Redesigning a minibinder for a lipase chaperone, one variant at a time

The target is the lipase chaperone from Psychrobacter, possibly a single domain of it.

Target sequence: MPLLSKKQDVASLRQQYFDKTTIEAFFGASDSYDDYSMEMVRINQNEQMSEAQKQAARQDYVSRLPDGAIKTNIMQQANLNELMARTEQMKAQGASPEALYNMRRELVGEAAAARLAQVDQEDANFDQRFTQYEAQKGQLLSQSANPAEAQIQIDQLEQQLFDAAERKRLSGYAALQETKTQ

Starting minibinder: SDIIAKVAKALGEYFYREFKRIAKIFPPDDLSDEETIKMVMQYFLQNADRYEDIFKEFKNKFEEREEKR

Folding the sequences together gives this model.
């Protein structure tokens, strides 16, 4: 298969398989999306702006976009960014699950807010089981004269507390918890 | 090397939890897999300073633990 030269071969291939209107819509949308992302990076990296100033600048950029499907898609991305930032802030402030749900519902709608609440519950459940796992593993290791027998018991504990997919996450989760303790 | 491996493990779980939430905002019927992947990648690009800070925080924490040994 011959290698395409950069500009001419790509342009010829696009025209061979797509009409002109489709080419302009597809690649124009991608350029607008890339431009948006680069401006968001520029705003977010500006150390001379407060968070409120950054939020206003991000909203101003989006408000200036031409109406249409590209603006609609970019607004979804902007809502994702705001959602993740507000979630971090609200969790750090000890916000209730109800307050978090209401904020999420406002930004991404009722169905998405419900799905996100389910993810939070799943994570809380995993956290609780990991706490139990670490405590029991520590007891097995401290009480054992036989490391091989302790490991068999640890393997059984892991199967009792976690399904197969979750067990693959245990080492990564443990490393993450080490970043939070001293 | 050993510290970087620990950072990679911690970031893997941190990233998995973030991606899991992002994917739940946009159900498959509304967006293709390609569109979803692009939104996730754009989110991480737009927030690169935050993720660089997280990487540095994890690295510093593991270095502190190593110094206490």
């Amino acid at each position: 298969m011959p290698l395409l030269s950069k500009k001419q071969d790509v342009a010829s291939l696009r025209q061979q398989y797509f009409d002109k209107t489709t080419i302009e819509a597809f690649f124009g949308a991608s350029d607008s999306y890339d431009d948006y992302s680069m401006e968001m990076v520029r705003i977010n990296q500006n150390e001379q702006m407060s968070e409120a100033q950054k939020q206003a600048a991000r909203q101003d950029y989006v408000s200036r976009l031409p109406d249409g499907a590209i603006k609609t898609n970019i607004m979804q991305q902007a809502n994702l960014n705001e959602l993740m930032a507000r979630t971090e802030q609200m969790k750090a402030q000890g916000a209730s699950p109800e307050a978090l749900y209401n904020m999420r519902r406002e930004l991404v709608g009722e169905a998405a807010a419900a799905r996100l609440a389910q993810v939070d519950q799943e994570d809380a459940n995993f956290d609780q089981r990991f706490t139990q796992y670490e405590a029991q593993k520590g007891q097995l290791l401290s009480q054992s004269a036989n490391p091989a027998e302790a490991q068999i018991q640890i393997d059984q504990l892991e199967q009792q507390l976690f399904d197969a997919a979750e067990r693959k996450r245990l080492s990564g989760y443990a490393a993450l918890q080490e970043t939070k303790t001293q | 090397s050993d510290i970087i491996a620990k950072v990679a493990k911690a970031l893997g779980e941190y990233f998995y939890r973030e991606f899991k939430r992002i994917a739940k905002i946009f159900p498959p019927d509304d967006l293709s897999d390609e569109e979803t992947i692009k939104m996730v990648m754009q989110y991480f690009l737009q927030n690169a300073d935050r993720y660089e800070d997280i990487f540095k925080e994890f690295k510093n924490k593991f270095e502190e633990r190593e110094e206490k040994r």

Every structure and every binding effect described here is a computed estimate, not a measurement, and would need experiments to confirm it.

The first variant combines E13->M, Y43->D and F62->H in the binder. It is predicted to be strongly damaging, so the starting design stays the best so far. E13, on helix 1, forms a salt bridge with the target's R169 and lies against G172, Y173 and L176. M13 keeps those neighbors but cannot pair with the arginine's charge. On helix 3, Y43 gives up its packing against the target's L80, N81 and M84, while H62 keeps the contacts of F62. The lost salt bridge and the lost aromatic packing are both plausible causes, and the variant cannot separate them.

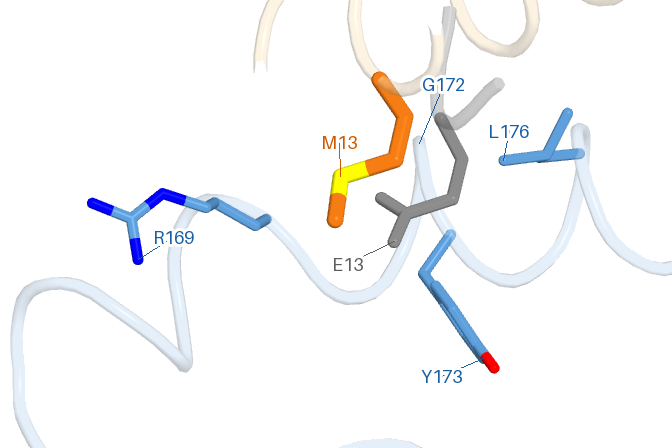
E13->M, with the old side chain in gray, the new one in orange and the target's R169, G172, Y173 and L176 in blue. Throughout, dashed lines are the polar contacts of just the one model drawn; the text follows the consensus of the predictions, so the two can differ.

The second variant brings together E13->L, F62->L and E64->I. Predicted binding is again greatly reduced, and the starting design is kept. L13 still touches R169, G172 and Y173, but the salt bridge is gone. L62 holds on to the target's E178 and T179 and loses A175. Residue 64 has almost no target contact either way. A greasy side chain cannot replace the charge pairing with R169, which may explain much of the loss, though the change at F62 could contribute.

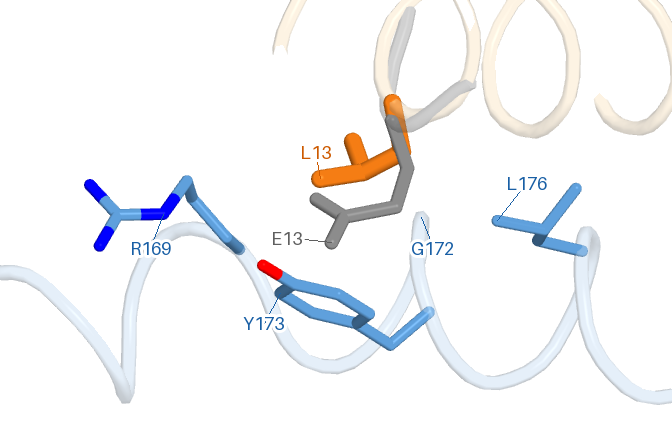
E13->L, shown with the target's R169, G172, Y173 and L176.

Next come K38->R and E64->K, both on helix 3. They are predicted to be tolerated, with no real change, and neither is carried forward. K38 has no steady partner on the target, while R38 reaches Y33. K64, like E64 before it, makes no meaningful contact. One added contact at the rim seems to count for little here.

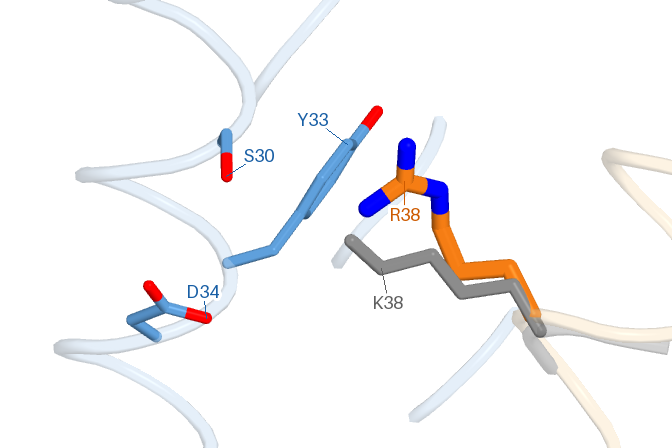
K38->R, shown with the target's S30, Y33 and D34.

The next variant carries R21->Y, M39->Y and K68->G. Predicted binding is essentially unchanged, and the starting design remains in place. R21, on helix 1, forms salt bridges with the target's D120 and D123 but also sits near the positive K91 and R104. Y21 trades those charges for packing against M84, L116, V119 and D120, plus hydrogen bonds to K91 and D120. Y39 moves from Q76 and Q77 to Y33 and keeps its backbone hydrogen bond to Q77. Position 68 touches nothing. The mixed surroundings of residue 21 may be why an uncharged side chain is accepted there.

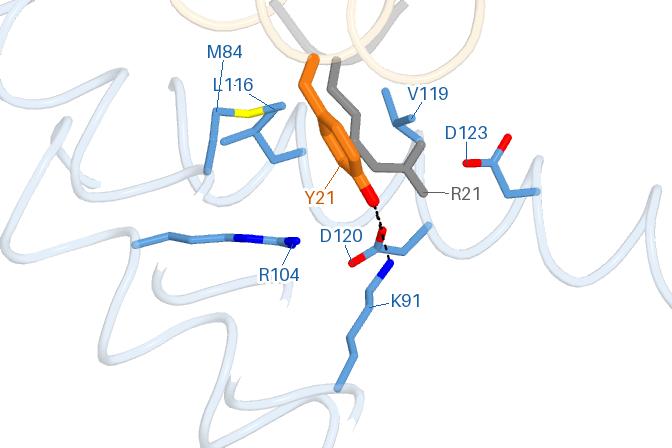
R21->Y, shown with the target's M84, K91, R104, L116, V119, D120 and D123.

R21->M and K24->R are then tried together on helix 1. The pair is predicted to be advantageous, and both substitutions are carried forward in a new best design. M21 gives up the salt bridges of R21, and with them the nearby like charges, and packs against the target's M84, T87 and L116. R24 keeps K24's backbone hydrogen bond to R115 and its packing on R115 and V119, and adds a salt bridge with E122. A nonpolar side chain among nonpolar neighbors and a new charge pair both make sense, but the gain belongs to the pair.

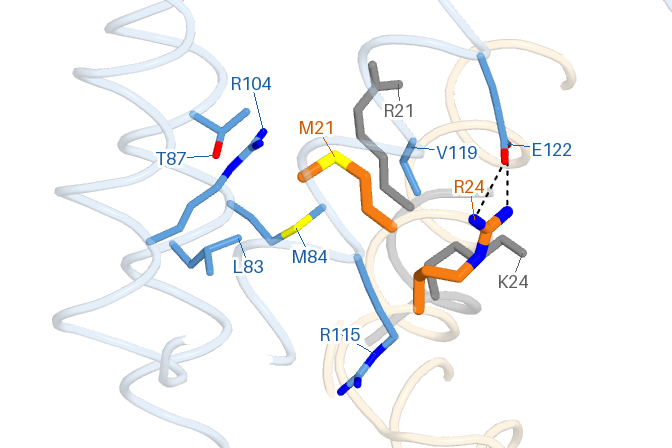
R21->M and K24->R, shown with the target's L83, M84, T87, R104, R115, V119 and E122.

From this new best, a variant makes M21->H, P27->A and N47->E. The combination is predicted to be harmless but no better, so it is set aside. H21 stays against the target's M84 and L116, adds V119 and forms a hydrogen bond to D120. A27 has less contact with R115 than P27 had, and E47 loses N47's hydrogen bond to N81. Position 21 seems to accept a partly polar ring as long as it still packs.

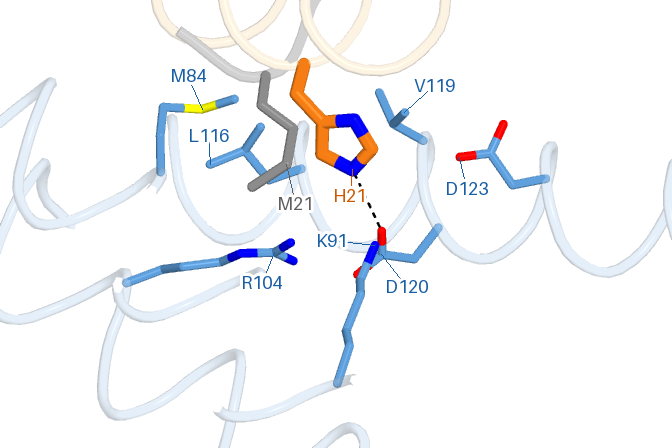
M21->H, shown with the target's M84, K91, R104, L116, V119, D120 and D123.

K9->L and Q46->N follow. Predicted binding is unchanged, and the best design so far stands. L9 rests on the target's G172, where K9 had only faint contacts. Q46 packs against Y36, S37 and M40 and hydrogen-bonds to S37 and N81. The shorter N46 loses that packing but keeps a hydrogen bond to S37 and gains one to Q77. The two amides are chemically alike, which may be why the swap costs so little.

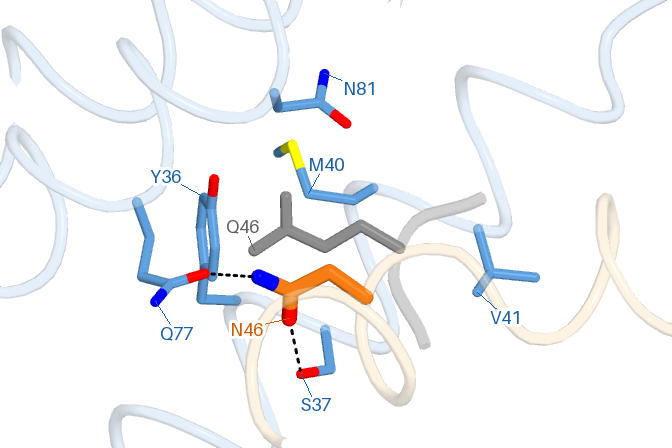
Q46->N, shown with the target's Y36, S37, M40, V41, Q77 and N81.

Another variant unites E18->Y, D49->N and F62->H. It is predicted to be severely damaging and is dropped. Y18 keeps E18's packing on the target's M84 and removes a negative charge that sat near E88. N49 loses contact with Q45. The largest change is at 62, where F62 covers A175, E178 and T179 and H62 touches nothing. Losing that nonpolar ring is a reasonable suspect, though three substitutions changed at once.

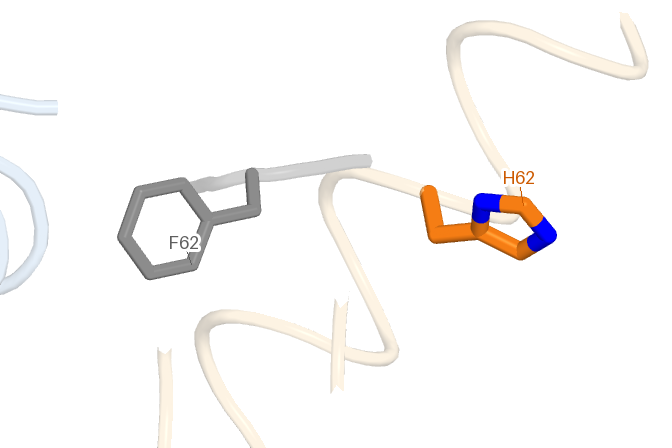
F62->H, with the old binder laid onto the new pose and no target residue close enough to be drawn.

Q42->T, R50->K and E64->L are tested next, all on helix 3. They are predicted to be tolerated, with no gain, and the best design so far is kept. T42 loses Q42's hydrogen bond to the target's S37 but still packs on Y33 and now touches Q77. K50 keeps the salt bridge with E88, as expected when one positive residue replaces another. L64 makes no steady contact.

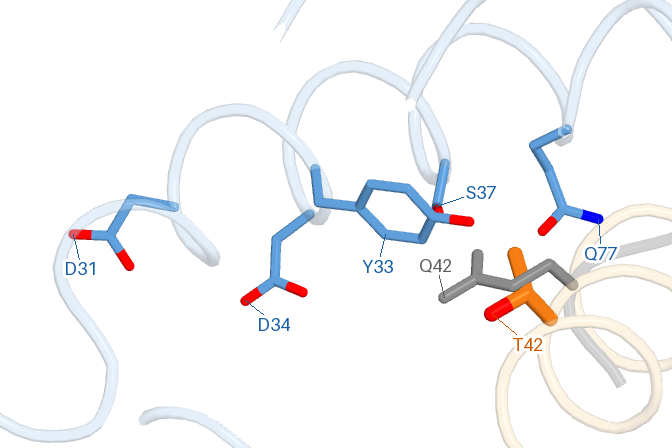
Q42->T, shown with the target's D31, Y33, D34, S37 and Q77.

The following variant pairs Y16->F with R65->I. It is predicted to be neutral, and neither substitution is kept. F16 sits against the target's R169 just as Y16 did, so the hydroxyl appears dispensable. R65 has a salt bridge with E178 and a hydrogen bond to T181, and I65 loses both. Binder residue K61 gains a hydrogen bond to the backbone of T181, which may partly compensate.

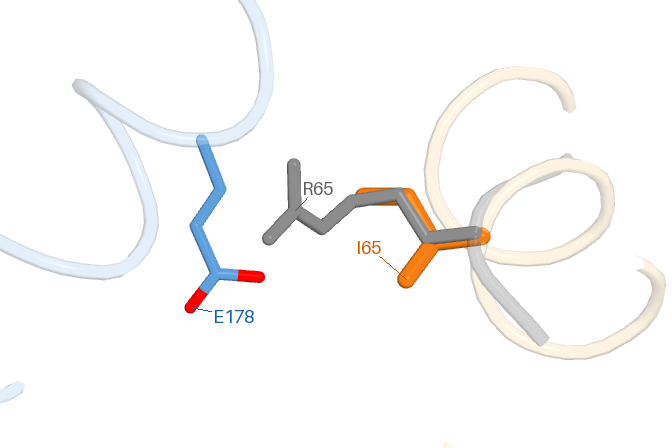
R65->I, with the old binder laid onto the new pose and the target's E178 drawn.

A8->S and M39->I come next. Predicted binding does not change, and the best design so far holds. Residue 8 has no steady target contact before or after. M39 packs on the target's L80, and I39 only grazes it. Both side chains at 39 are nonpolar, which fits the flat result.

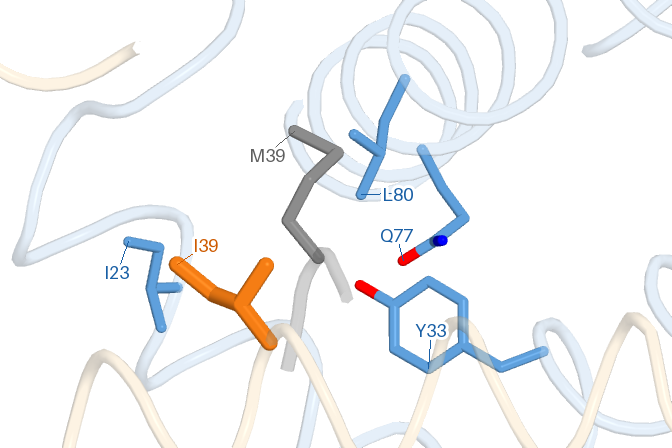
M39->I, shown with the target's I23, Y33, Q77 and L80.

E13->K and Q42->R are then combined. The variant is predicted to be highly damaging and is rejected. K13 keeps only G172 of E13's contacts and puts a positive charge where a negative one had paired with the target's R169. R42 packs on F27 and Y33 and loses the hydrogen bond to S37. The whole binder also shifts, and A10 loses A175 and L176. The charge reversal at 13 is a likely contributor, but Q42->R is not excluded.

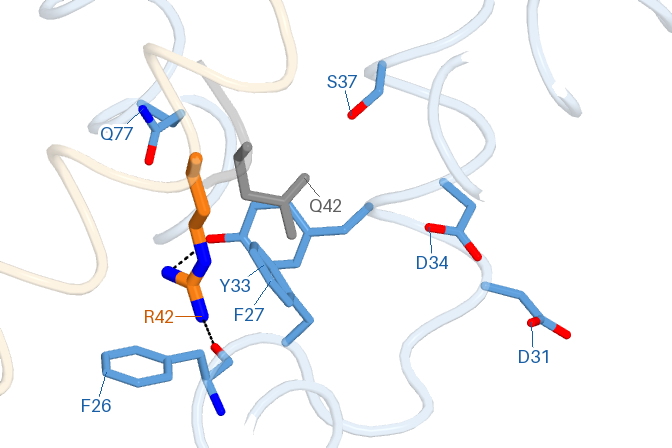
Q42->R, shown with the target's F26, F27, D31, Y33, D34, S37 and Q77.

K9->L, E13->F and M21->I form the next variant. A large predicted loss follows, and none of the three is kept. F13 loses the salt bridge with R169 and has only slight contact with the target's L176. I21 still packs on M84 and L116 but not T87, and L9 has no steady contact. The binder shifts here too. The missing charge pair at 13 again offers a plausible reason, without proving it.

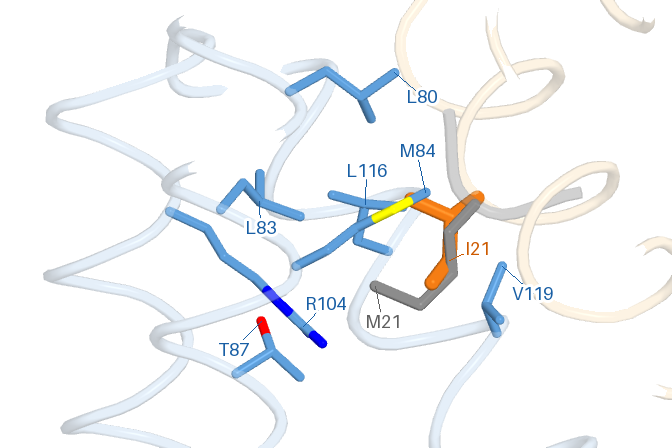
M21->I, shown with the target's L80, L83, M84, T87, R104, L116 and V119.

M39->I, V40->I and Q46->N are now made together. The trio is predicted to be helpful, and all three are carried into a new best design. I39 packs on the target's Q76 and makes a backbone hydrogen bond to Q77. N46 gives up Q46's wider contacts for a hydrogen bond to Q77, and Y43 adds a backbone hydrogen bond to that same residue. I40 touches nothing on the target, as V40 did. M39->I and Q46->N each appeared earlier, with other partners, without a gain, so the contacts do not show whether V40->I or the combination is responsible.

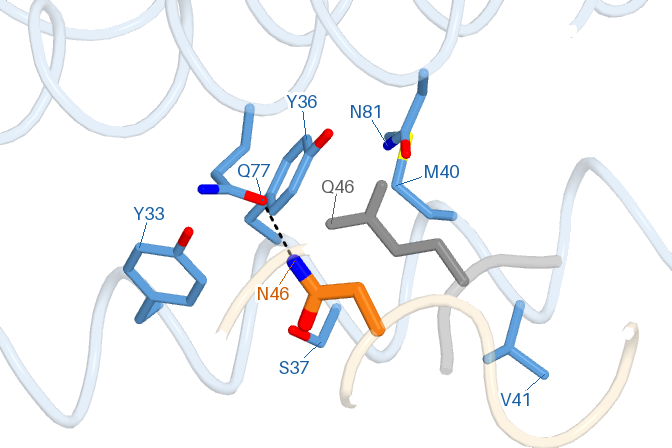
Q46->N, shown with the target's Y33, Y36, S37, M40, V41, Q77 and N81.

R17->E and F26->L are tried on this new best. The pair is predicted to be extremely damaging, and the best design so far is retained. R17 packs on the target's D123 and forms a salt bridge with D127, whereas F26 has only light contact with Q76 and R115. With both changed, the model finds no reliable placement for the binder, so there are no new contacts to compare. A negative E17 facing two aspartates would be expected to repel them, which is a plausible cause.

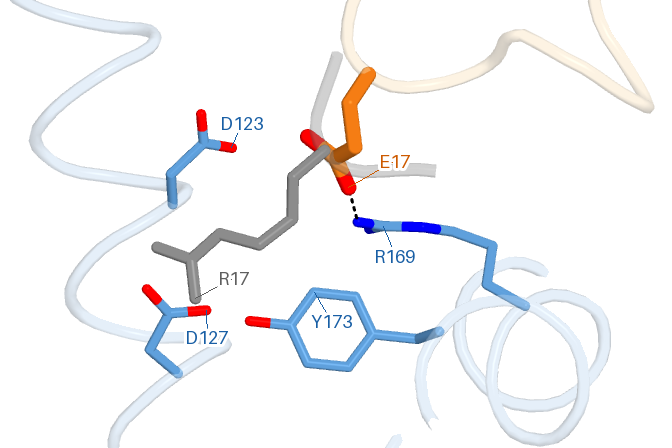
R17->E, shown with the target's D123, D127, R169 and Y173.

I39->L is joined by F58->S in the next variant. Predicted binding is reduced, plainly though not drastically, and neither substitution is kept. L39 packs on the target's Q77 but loses Q76 and the backbone hydrogen bond. F58 packs on L176 and T179, and the small, polar S58 hardly reaches T179. The lost aromatic surface probably matters, but the change at 39 may share the blame.

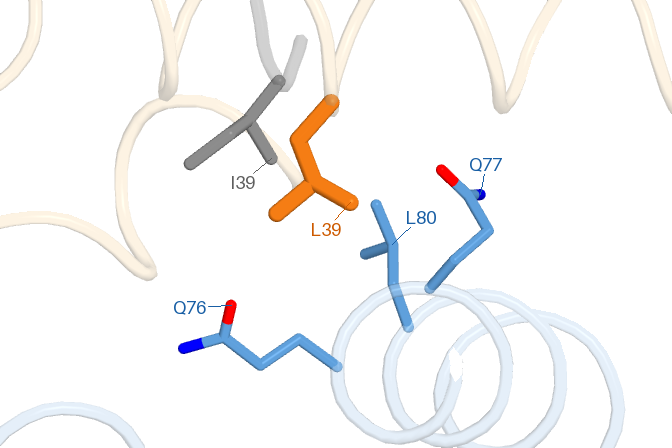
I39->L, shown with the target's Q76, Q77 and L80.

The best design overall is therefore the one carrying R21->M, K24->R, M39->I, V40->I and Q46->N, and it is predicted to bind better than the starting minibinder.

Final minibinder: SDIIAKVAKALGEYFYREFKMIARIFPPDDLSDEETIKIIMQYFLNNADRYEDIFKEFKNKFEEREEKR

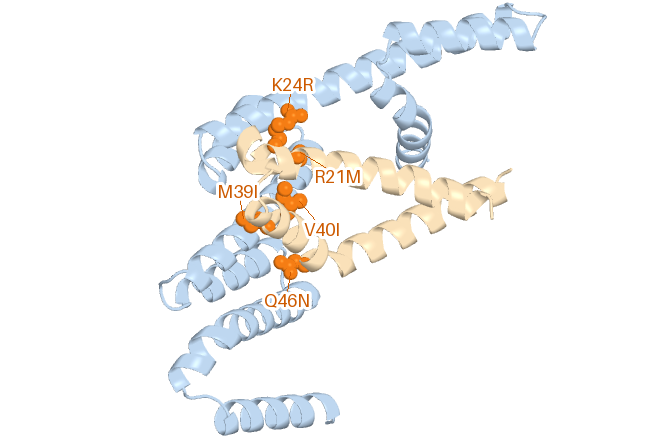
The whole final complex, with the target in pale blue, the binder in pale orange and the side chains that differ from the start as orange spheres.

Taken together, the predictions favor a binder that matches this target's charges at a few points and packs nonpolar side chains between them. Position 13 most consistently wants a negative residue for the target's R169: M, L, K and F all came with large predicted losses, though always alongside other substitutions. Position 17 probably needs a positive residue facing D123 and D127, and a negative one there is best avoided. R24 suits the neighborhood of E122. Position 21 is flexible: M, Y and H can all serve against M84 and L116, with M part of a predicted gain. On helix 3, Y43, F58 and F62 supply aromatic packing against the target, and replacing them with small, polar or charged residues looks risky, although none was tested alone. I39 and N46 work in the final combination near Q77, but neither is a proven improvement by itself. Positions with little target contact, such as 64, are poor places to look for large gains.